Editing a nanobody against ribosomal protein uL10

The target was large ribosomal subunit protein uL10 from Psychrobacter arcticus. The site was a mostly helical, largely hydrophobic surface, with adjoining strands and loops and several charged side chains.

Target sequence: MALTLEQKQQVVAEVSEVAANAYSAVAAEYHGIGVAKLTKLREQAREKGVVLKVVKNTLAKRAFEGTKFESMSDRMTGPLLLAFSMEDLGSAARVVFDFSKDNKALETKLVSVGGVVYGPEELERVSKLPTRDEAISILMATMNAPVTKLVQTMNAVPGKLVRTVAAIKDAKEAA

Starting nanobody: QVQLQESGGGLVQAGGSLRLSCAASGNIYFYYIMGWYRQAPGKEREFVAAILYEGITKYADSVKGRFTISRDNAKNTVYLQMNSLKPEDTAVYYCASLLLGYWGQGTQVTVSS

A model of the two together, with the target as the first chain:
Amino acid sequence: MALTLEQKQQVVAEVSEVAANAYSAVAAEYHGIGVAKLTKLREQAREKGVVLKVVKNTLAKRAFEGTKFESMSDRMTGPLLLAFSMEDLGSAARVVFDFSKDNKALETKLVSVGGVVYGPEELERVSKLPTRDEAISILMATMNAPVTKLVQTMNAVPGKLVRTVAAIKDAKEAA
Amino acid sequence: QVQLQESGGGLVQAGGSLRLSCAASGNIYFYYIMGWYRQAPGKEREFVAAILYEGITKYADSVKGRFTISRDNAKNTVYLQMNSLKPEDTAVYYCASLLLGYWGQGTQVTVSS
């Protein structure tokens, strides 16, 4: 009969453990997403090391206490799906951004990166951050070449890294 | 405006240690991939060490085992612990944001014989 409190405490503990180990999080409204499409989103998230949680905001806020995501709590309103990046900074944003292109019912409200909360306008930028492997490739390129030569080499890099190369070039010219 | 502020340089005897700090703005794109470079008089600027937000590090062969790069993501600060310093380590050390391509003004490190 009275096991509801213990169950709530377990949900809080599970979400808090995810939050403690996550690099970033995305909160999105998911009104009108059918079961089949939500299942697809869960599969895509699983493939990219992204943990999805649908929990009441009151439980999520309790789970975020003492974590880097605590600053999200004041801005969480309405029913939200939470996506946590467990392997790098950009994976949750990539999953949500890509899915949202074809599914307007998934509407991003908040993006939390590095303990800083952003609005939905930052989703695309975070989705384009390098993956772990891409970032290692950038490091290896900078170890072995002058900054000027690095810019030339990276012109052949896939499009999602082009903005990064341009920023490196601009900062060198500014210095 | 770009804010990379190096500190911790100075004069030290060979075999000694220094710890450099680089405070960065709170923008994650600026802080995501950070590195240290150095330039000795009459030489080209060369790579020393770099660190990703996730903590993965890379070092130039000349400093591997003696220098340690680390970061405090809560303060947006990157550190370079320099141990077993040699006169050849004498240079101006520059902090860099590798994702956005910005440089600090540099801090002088001088290692006396």

Nothing here was measured: the structures were predicted, and a computational model judged each change in binding. Numbering is sequential along each chain, not by an antibody scheme. Every edit was to the binder, and each mutant was compared with the parent sequence, the best design up to that point.

1. In p.Ile33Asp + p.Tyr102Trp, the original CDR1 isoleucine lay against target Ala135, while the CDR3 tyrosine had no steady partner. The mutant ranked lower. The model could not place it reliably; a charge beside a nonpolar surface may have been costly.

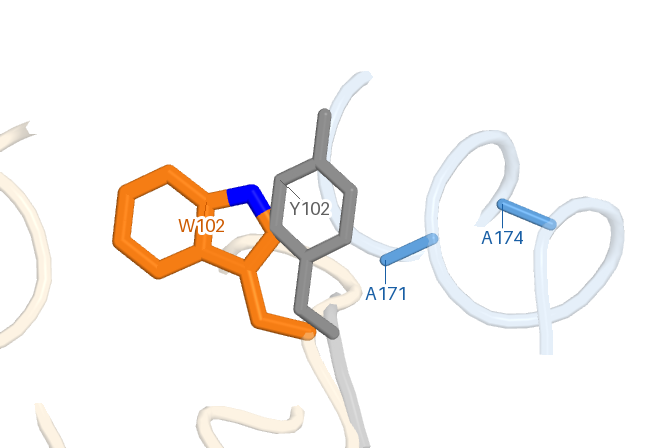
Overlay of p.Tyr102Trp on the parent's pose, with the old side chain gray, the new one orange, and target Ala171 and Ala174 blue. Throughout, dashed lines are the polar contacts of just the one model drawn; a bond that most other predictions lack is treated as absent in the text.

2. Before p.Tyr32His + p.Tyr59Asn, CDR1 Tyr32 touched target Leu89 and Pro130 and hydrogen-bonded to the latter's backbone; CDR2 Tyr59 grazed target Met143. Predicted binding was about unchanged. In a shifted pose, His32 lost the bond but kept the packing, suggesting that a smaller ring sufficed. Neither edit was retained.

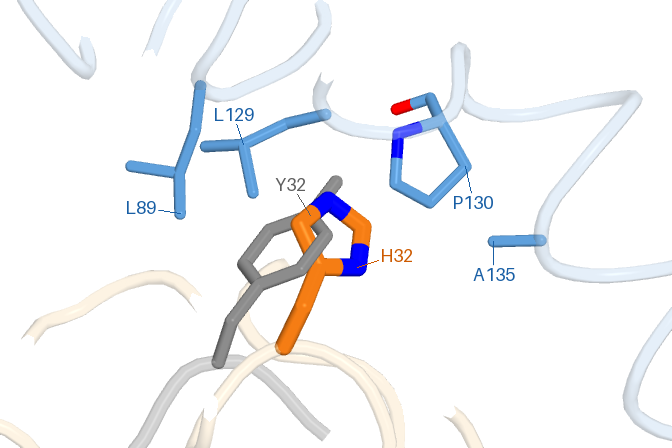
The p.Tyr32His edit beside target Leu89, Leu129 and Pro130.

3. With p.Tyr32His + p.Glu54Asp + p.Gly101Trp, the same Tyr32 changed alongside CDR2 Glu54, which contacted target Tyr23, Asp88 and the Leu89 backbone, and CDR3 Gly101, which had no stable contact. A large predicted gain made this the parent sequence. The pose shifted: His32 bonded to the target Pro130 backbone, Asp54 formed a salt bridge with target Arg132, and Trp101 reached target Thr142 and Leu150. Charge pairing and added burial plausibly helped, though neither was isolated.

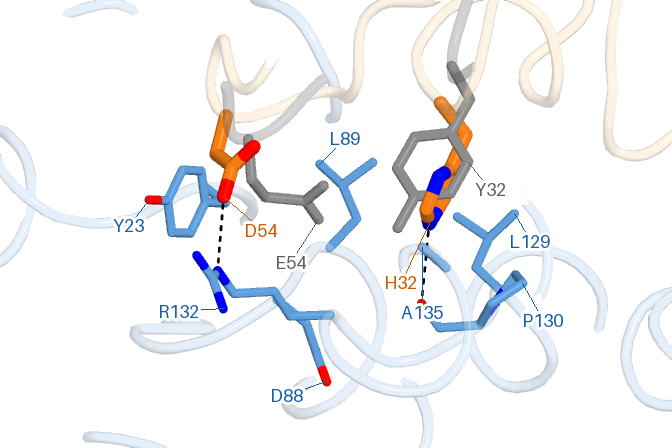
Edits p.Tyr32His + p.Glu54Asp among target Tyr23, Pro130 and Arg132.

4. The pair p.His32Met + p.Tyr53Met replaced the histidine at target Pro130 and a CDR2 tyrosine that touched target Tyr23, Asp88, Leu89 and Arg132 and bonded to the Glu87 backbone. Predicted binding was far weaker. Both methionines still packed, but both hydrogen bonds to the target backbone vanished, a likely source of the loss.

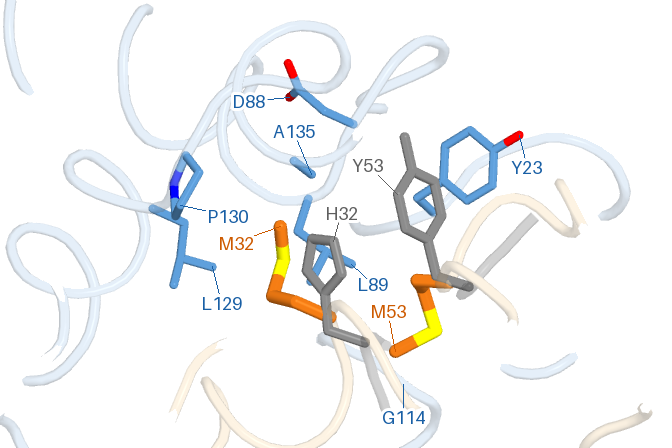
Edits p.His32Met + p.Tyr53Met with target Tyr23, Leu89 and Pro130.

5. Next, p.Tyr29Phe + p.Asp54Asn + p.Tyr59Leu altered a CDR1 contact with target Arg125 and Leu129, the salt bridge, and a glancing contact with target Met143. This mutant ranked far lower. Phe29 kept its neighbors, whereas neutral Asn54 lost the bridge, which probably contributed.

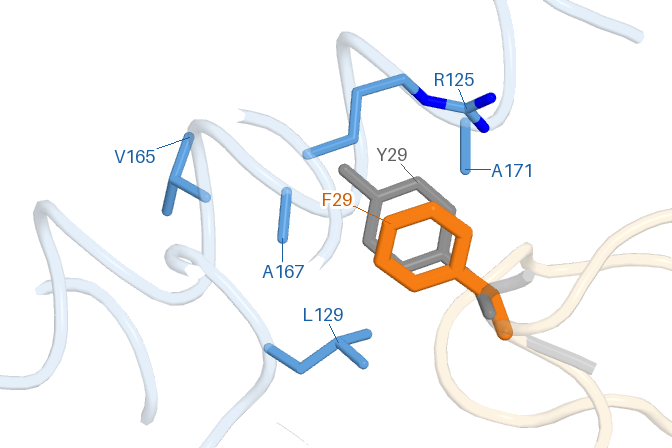
The p.Tyr29Phe edit near target Arg125 and Leu129.

6. For p.Tyr31Asn + p.Leu52Trp, the outgoing CDR1 tyrosine rested on target Val113 and Gly114, and the CDR2 leucine on target Ala135. By the model, binding became much less likely. No dependable pose emerged, so lost packing and crowding by tryptophan were only guesses.

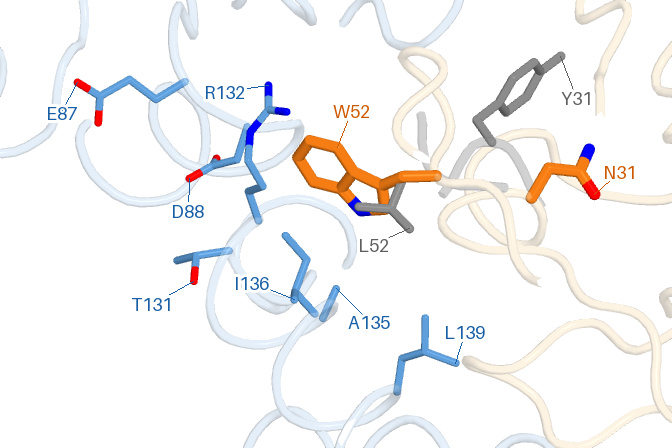
Edits p.Tyr31Asn + p.Leu52Trp with target Arg132, Ala135 and Ile136.

7. The edits p.Tyr53Val + p.Lys58Leu changed the tyrosine at the target's Glu87 loop and a CDR2 lysine lying across target Leu139 and Met143. The predicted loss was large. The placement was uncertain, but valine presumably lacked the reach and hydroxyl to replace tyrosine.

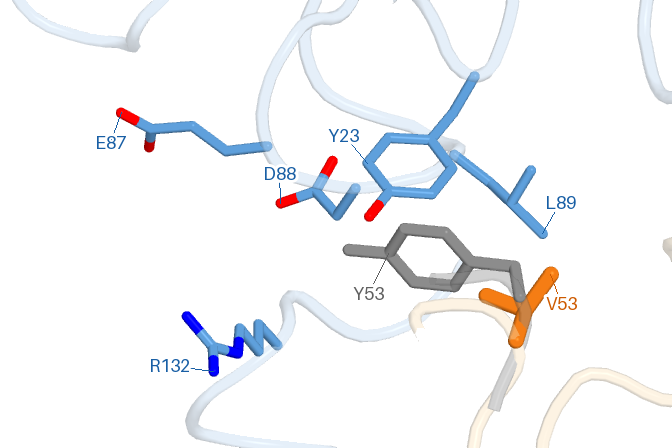
The p.Tyr53Val edit beside target Tyr23, Glu87 and Leu89.

8. In p.Ile33Leu + p.Lys58Arg, that lysine changed along with the isoleucine then touching target Ala135 and Ile138. The mutant ranked higher and became the parent sequence. Arg58 preserved the lysine's contacts, while binder Leu33 and Ala50 picked up target Leu139, suggesting a closer hydrophobic fit.

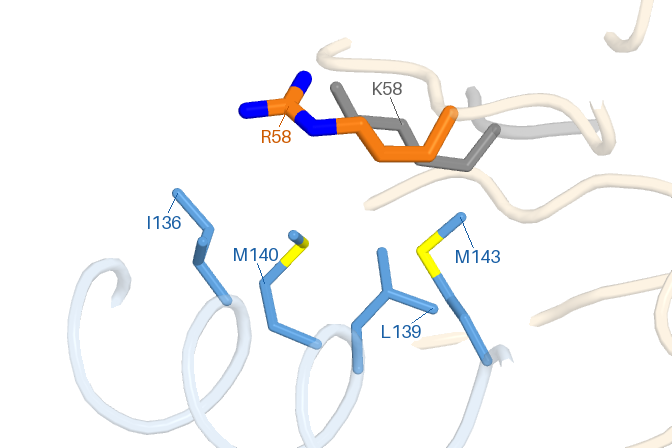
The p.Lys58Arg edit with target Leu139 and Met143.

9. Before p.Tyr53Thr + p.Leu100Asp, Tyr53 bonded to the backbones of target Glu87 and Arg132, and CDR3 Leu100 touched target Ala167. Predicted binding weakened sharply. The binder moved, Thr53 retained only target Leu89, and Asp100 made little contact. Both residues may have been too small and polar to cover the same surface.

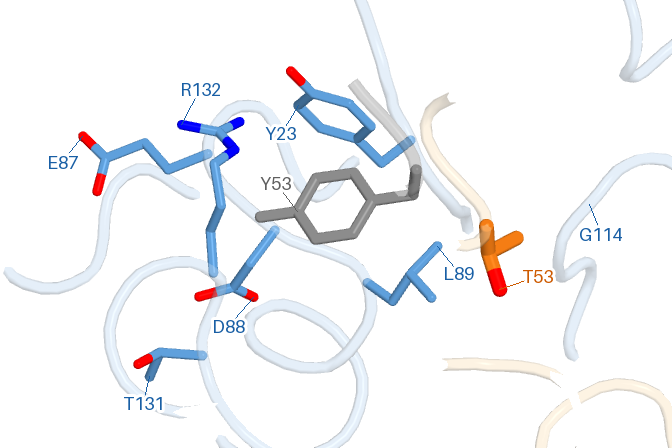
The p.Tyr53Thr edit among target Glu87, Leu89 and Arg132.

10. Within CDR3, p.Leu99Ile + p.Leu100Ala replaced leucines resting on target Pro130 and Ala167, respectively. The ranking hardly moved, and the parent sequence stayed. Ile99 kept its contact and Ala100 did not, so packing from position 100 appeared dispensable.

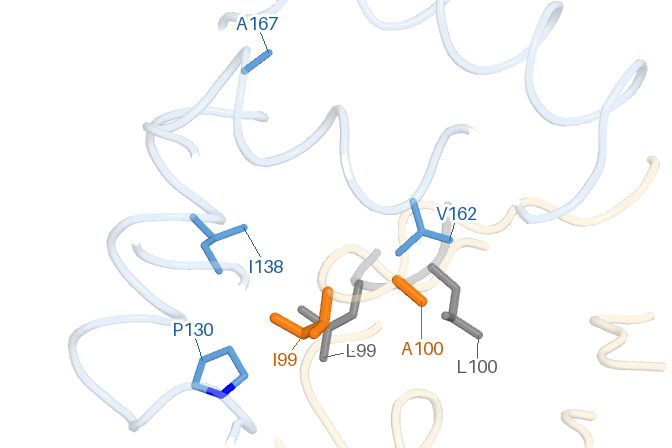
Edits p.Leu99Ile + p.Leu100Ala near target Pro130 and Ala167.

11. The combination p.Leu33Gly + p.Tyr53Val changed the leucine on target Ala135 and Leu139 and the tyrosine spanning target Tyr23 and Arg132. It ranked far lower. There was no trustworthy pose to inspect, though shrinking both side chains probably removed useful packing.

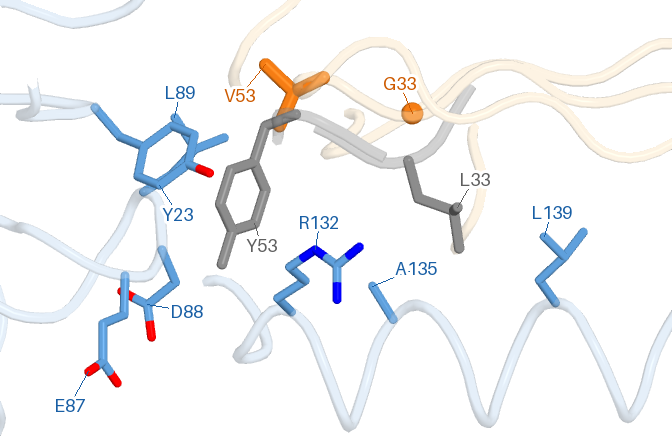
Edits p.Leu33Gly + p.Tyr53Val with target Tyr23, Ala135 and Leu139.

12. In p.Tyr31His + p.Leu33Phe + p.Ile56Gly, the tyrosine had touched target Val113 and Gly114, the leucine target Ala135 and Leu139, and the CDR2 isoleucine target Arg132. A large predicted loss followed. Phe33 kept its partners in a shifted pose, but His31 and Gly56 had no steady ones, perhaps loosening both loops.

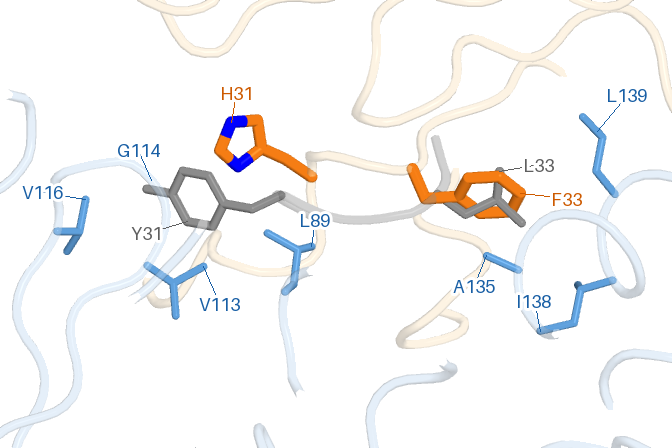
Edits p.Tyr31His + p.Leu33Phe near target Val113, Gly114 and Leu139.

13. With p.Ile28Val + p.Ile56Leu, that CDR2 isoleucine changed alongside a CDR1 isoleucine contacting target Tyr118, Glu122, Val126 and Leu129. Predicted binding was stronger, and both edits were carried forward. Val28 sat among target Val113, Tyr118, Arg125 and Val126, Leu56 met target Ile136, and binder Asn27 gained a hydrogen bond to target Arg125. Changing shape while staying hydrophobic seemed to improve the fit.

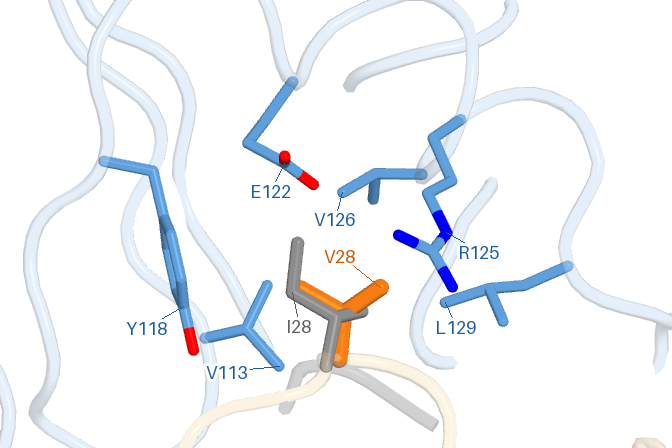
The p.Ile28Val edit among target Val113, Tyr118, Arg125 and Val126.

14. The pair p.Tyr31Trp + p.Tyr53Ile replaced the tyrosines at target Val113 and the target's Glu87 loop. The model rated this mutant much less likely to bind. In the altered pose, Trp31 only brushed the target, and binder positions 32 and 53 lost their bonds to its backbone, which could explain the drop.

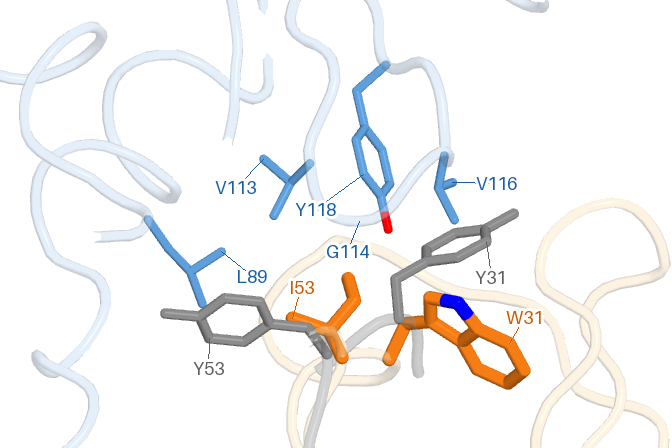
Edits p.Tyr31Trp + p.Tyr53Ile near target Leu89, Val113 and Tyr118, with the old binder overlaid on the new pose.

15. Before p.Gly26Tyr + p.Leu33Ser + p.Tyr53Gly, the CDR1 glycine's backbone bonded to target Tyr118, Leu33 touched target Leu139, and Tyr53 held its loop contacts. The mutant ranked far lower. As the pose moved, Tyr26 bonded to target Glu122, apparently too little compensation for Ser33 and Gly53 disengaging.

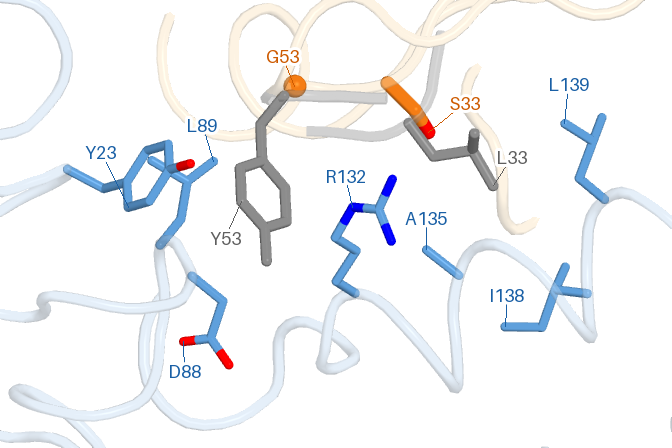
Edits p.Leu33Ser + p.Tyr53Gly with target Tyr23, Leu89 and Leu139.

16. For p.Tyr29Ser + p.Leu56Lys, the tyrosine had lain against target Arg125 and Leu129, and the leucine against target Ile136. The result was a predicted loss. Ser29 scarcely reached the target, and Lys56 brought a positive charge near target Arg132, so reduced packing and repulsion were both plausible causes.

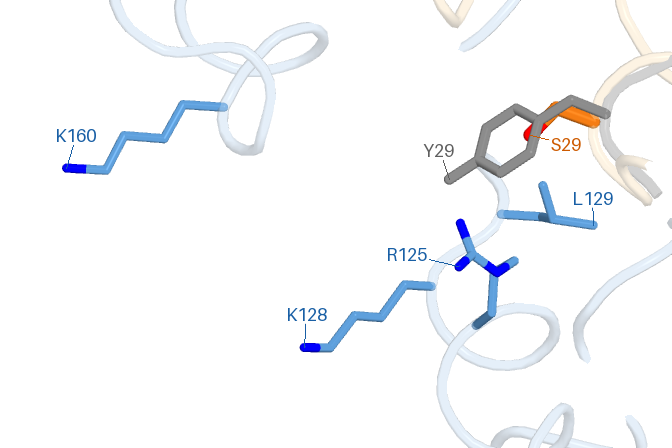
The p.Tyr29Ser edit beside target Arg125 and Leu129.

17. In p.Tyr31Gln + p.Leu52Phe + p.Leu99Trp, Tyr31 had covered target Val113 and Gly114, Leu52 had skimmed the helix around target Ala135, and Leu99 had touched target Pro130 and Ile138. Predicted binding was weaker. All the new side chains found partners, but binder Gly26 and Asn27 lost their hydrogen bonds, perhaps because added bulk displaced CDR1.

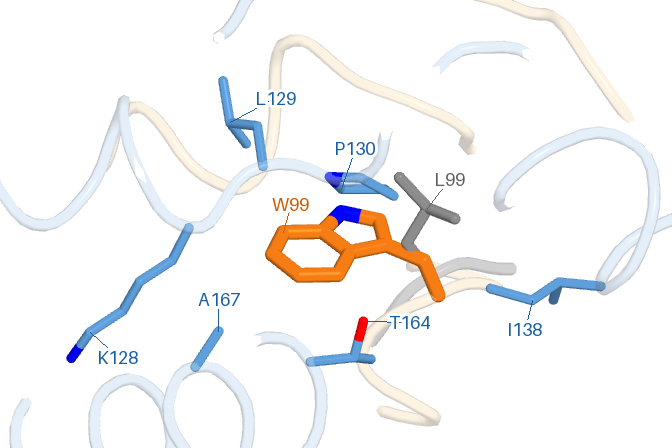
The p.Leu99Trp edit among target Leu129, Pro130 and Ala167.

18. The edits p.Tyr29His + p.Tyr53Asp + p.Tyr102Phe replaced one tyrosine on target Arg125 and Leu129, one at the target's Glu87 loop, and one without a steady partner. The predicted loss was large. No reliable pose was available to explain it, although Asp53 might have been repelled by target Glu87 and Asp88.

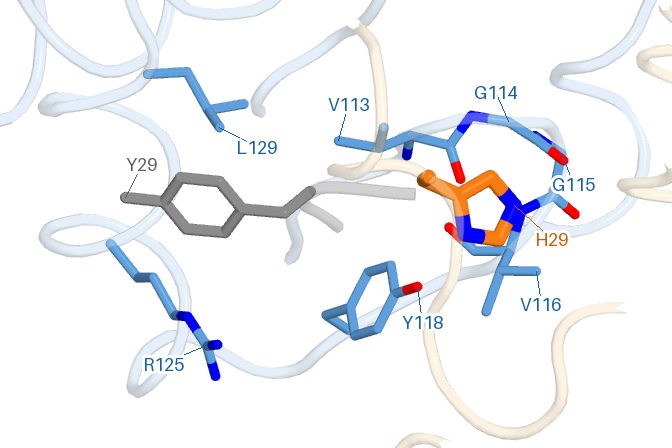
Overlay of p.Tyr29His on the parent's pose, near target Tyr118, Arg125 and Leu129.

The best design was mutant 13, which ranked far higher than the start and had a confidently predicted interface. It carried p.Ile28Val + p.Tyr32His + p.Ile33Leu + p.Glu54Asp + p.Ile56Leu + p.Lys58Arg + p.Gly101Trp.

Final sequence: QVQLQESGGGLVQAGGSLRLSCAASGNVYFYHLMGWYRQAPGKEREFVAAILYDGLTRYADSVKGRFTISRDNAKNTVYLQMNSLKPEDTAVYYCASLLLWYWGQGTQVTVSS

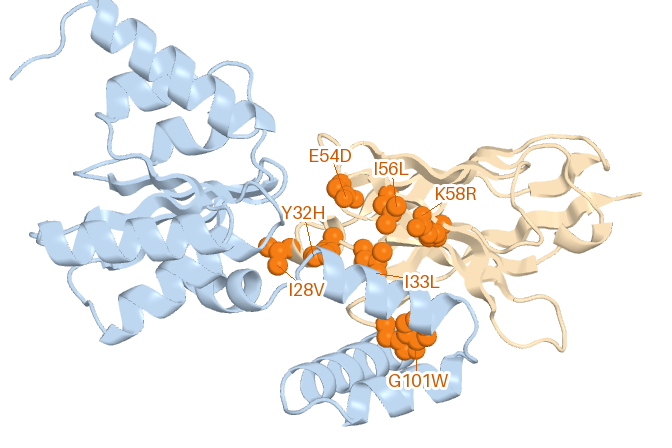
The final complex, with the target pale blue, the binder pale orange, and side chains that differ from the start as orange spheres.

In CDR2, the predictions favored Tyr53 for its broad packing and its bond to the target backbone, beside an Asp54 paired with target Arg132. Every mutant lacking Tyr53 ranked far lower, although each carried other edits too. In CDR1, they favored a compact hydrophobic residue at 28, tyrosines at 29 and 31, and a ring at 32 able to hydrogen-bond to the target Pro130 backbone.

Along the target's helices, the preferred binder offered leucines at 33 and 56, a long arginine at 58, an aliphatic residue at 99, and Trp101 over target Val147, Leu150 and Val151, supported by framework Tyr37, Phe47 and Trp103. The predictions argued against tiny or polar residues at 33, a neutral 54, a positive charge at 56, and extra bulk at 52. Because edits always came in combination, each of these preferences remained an inference.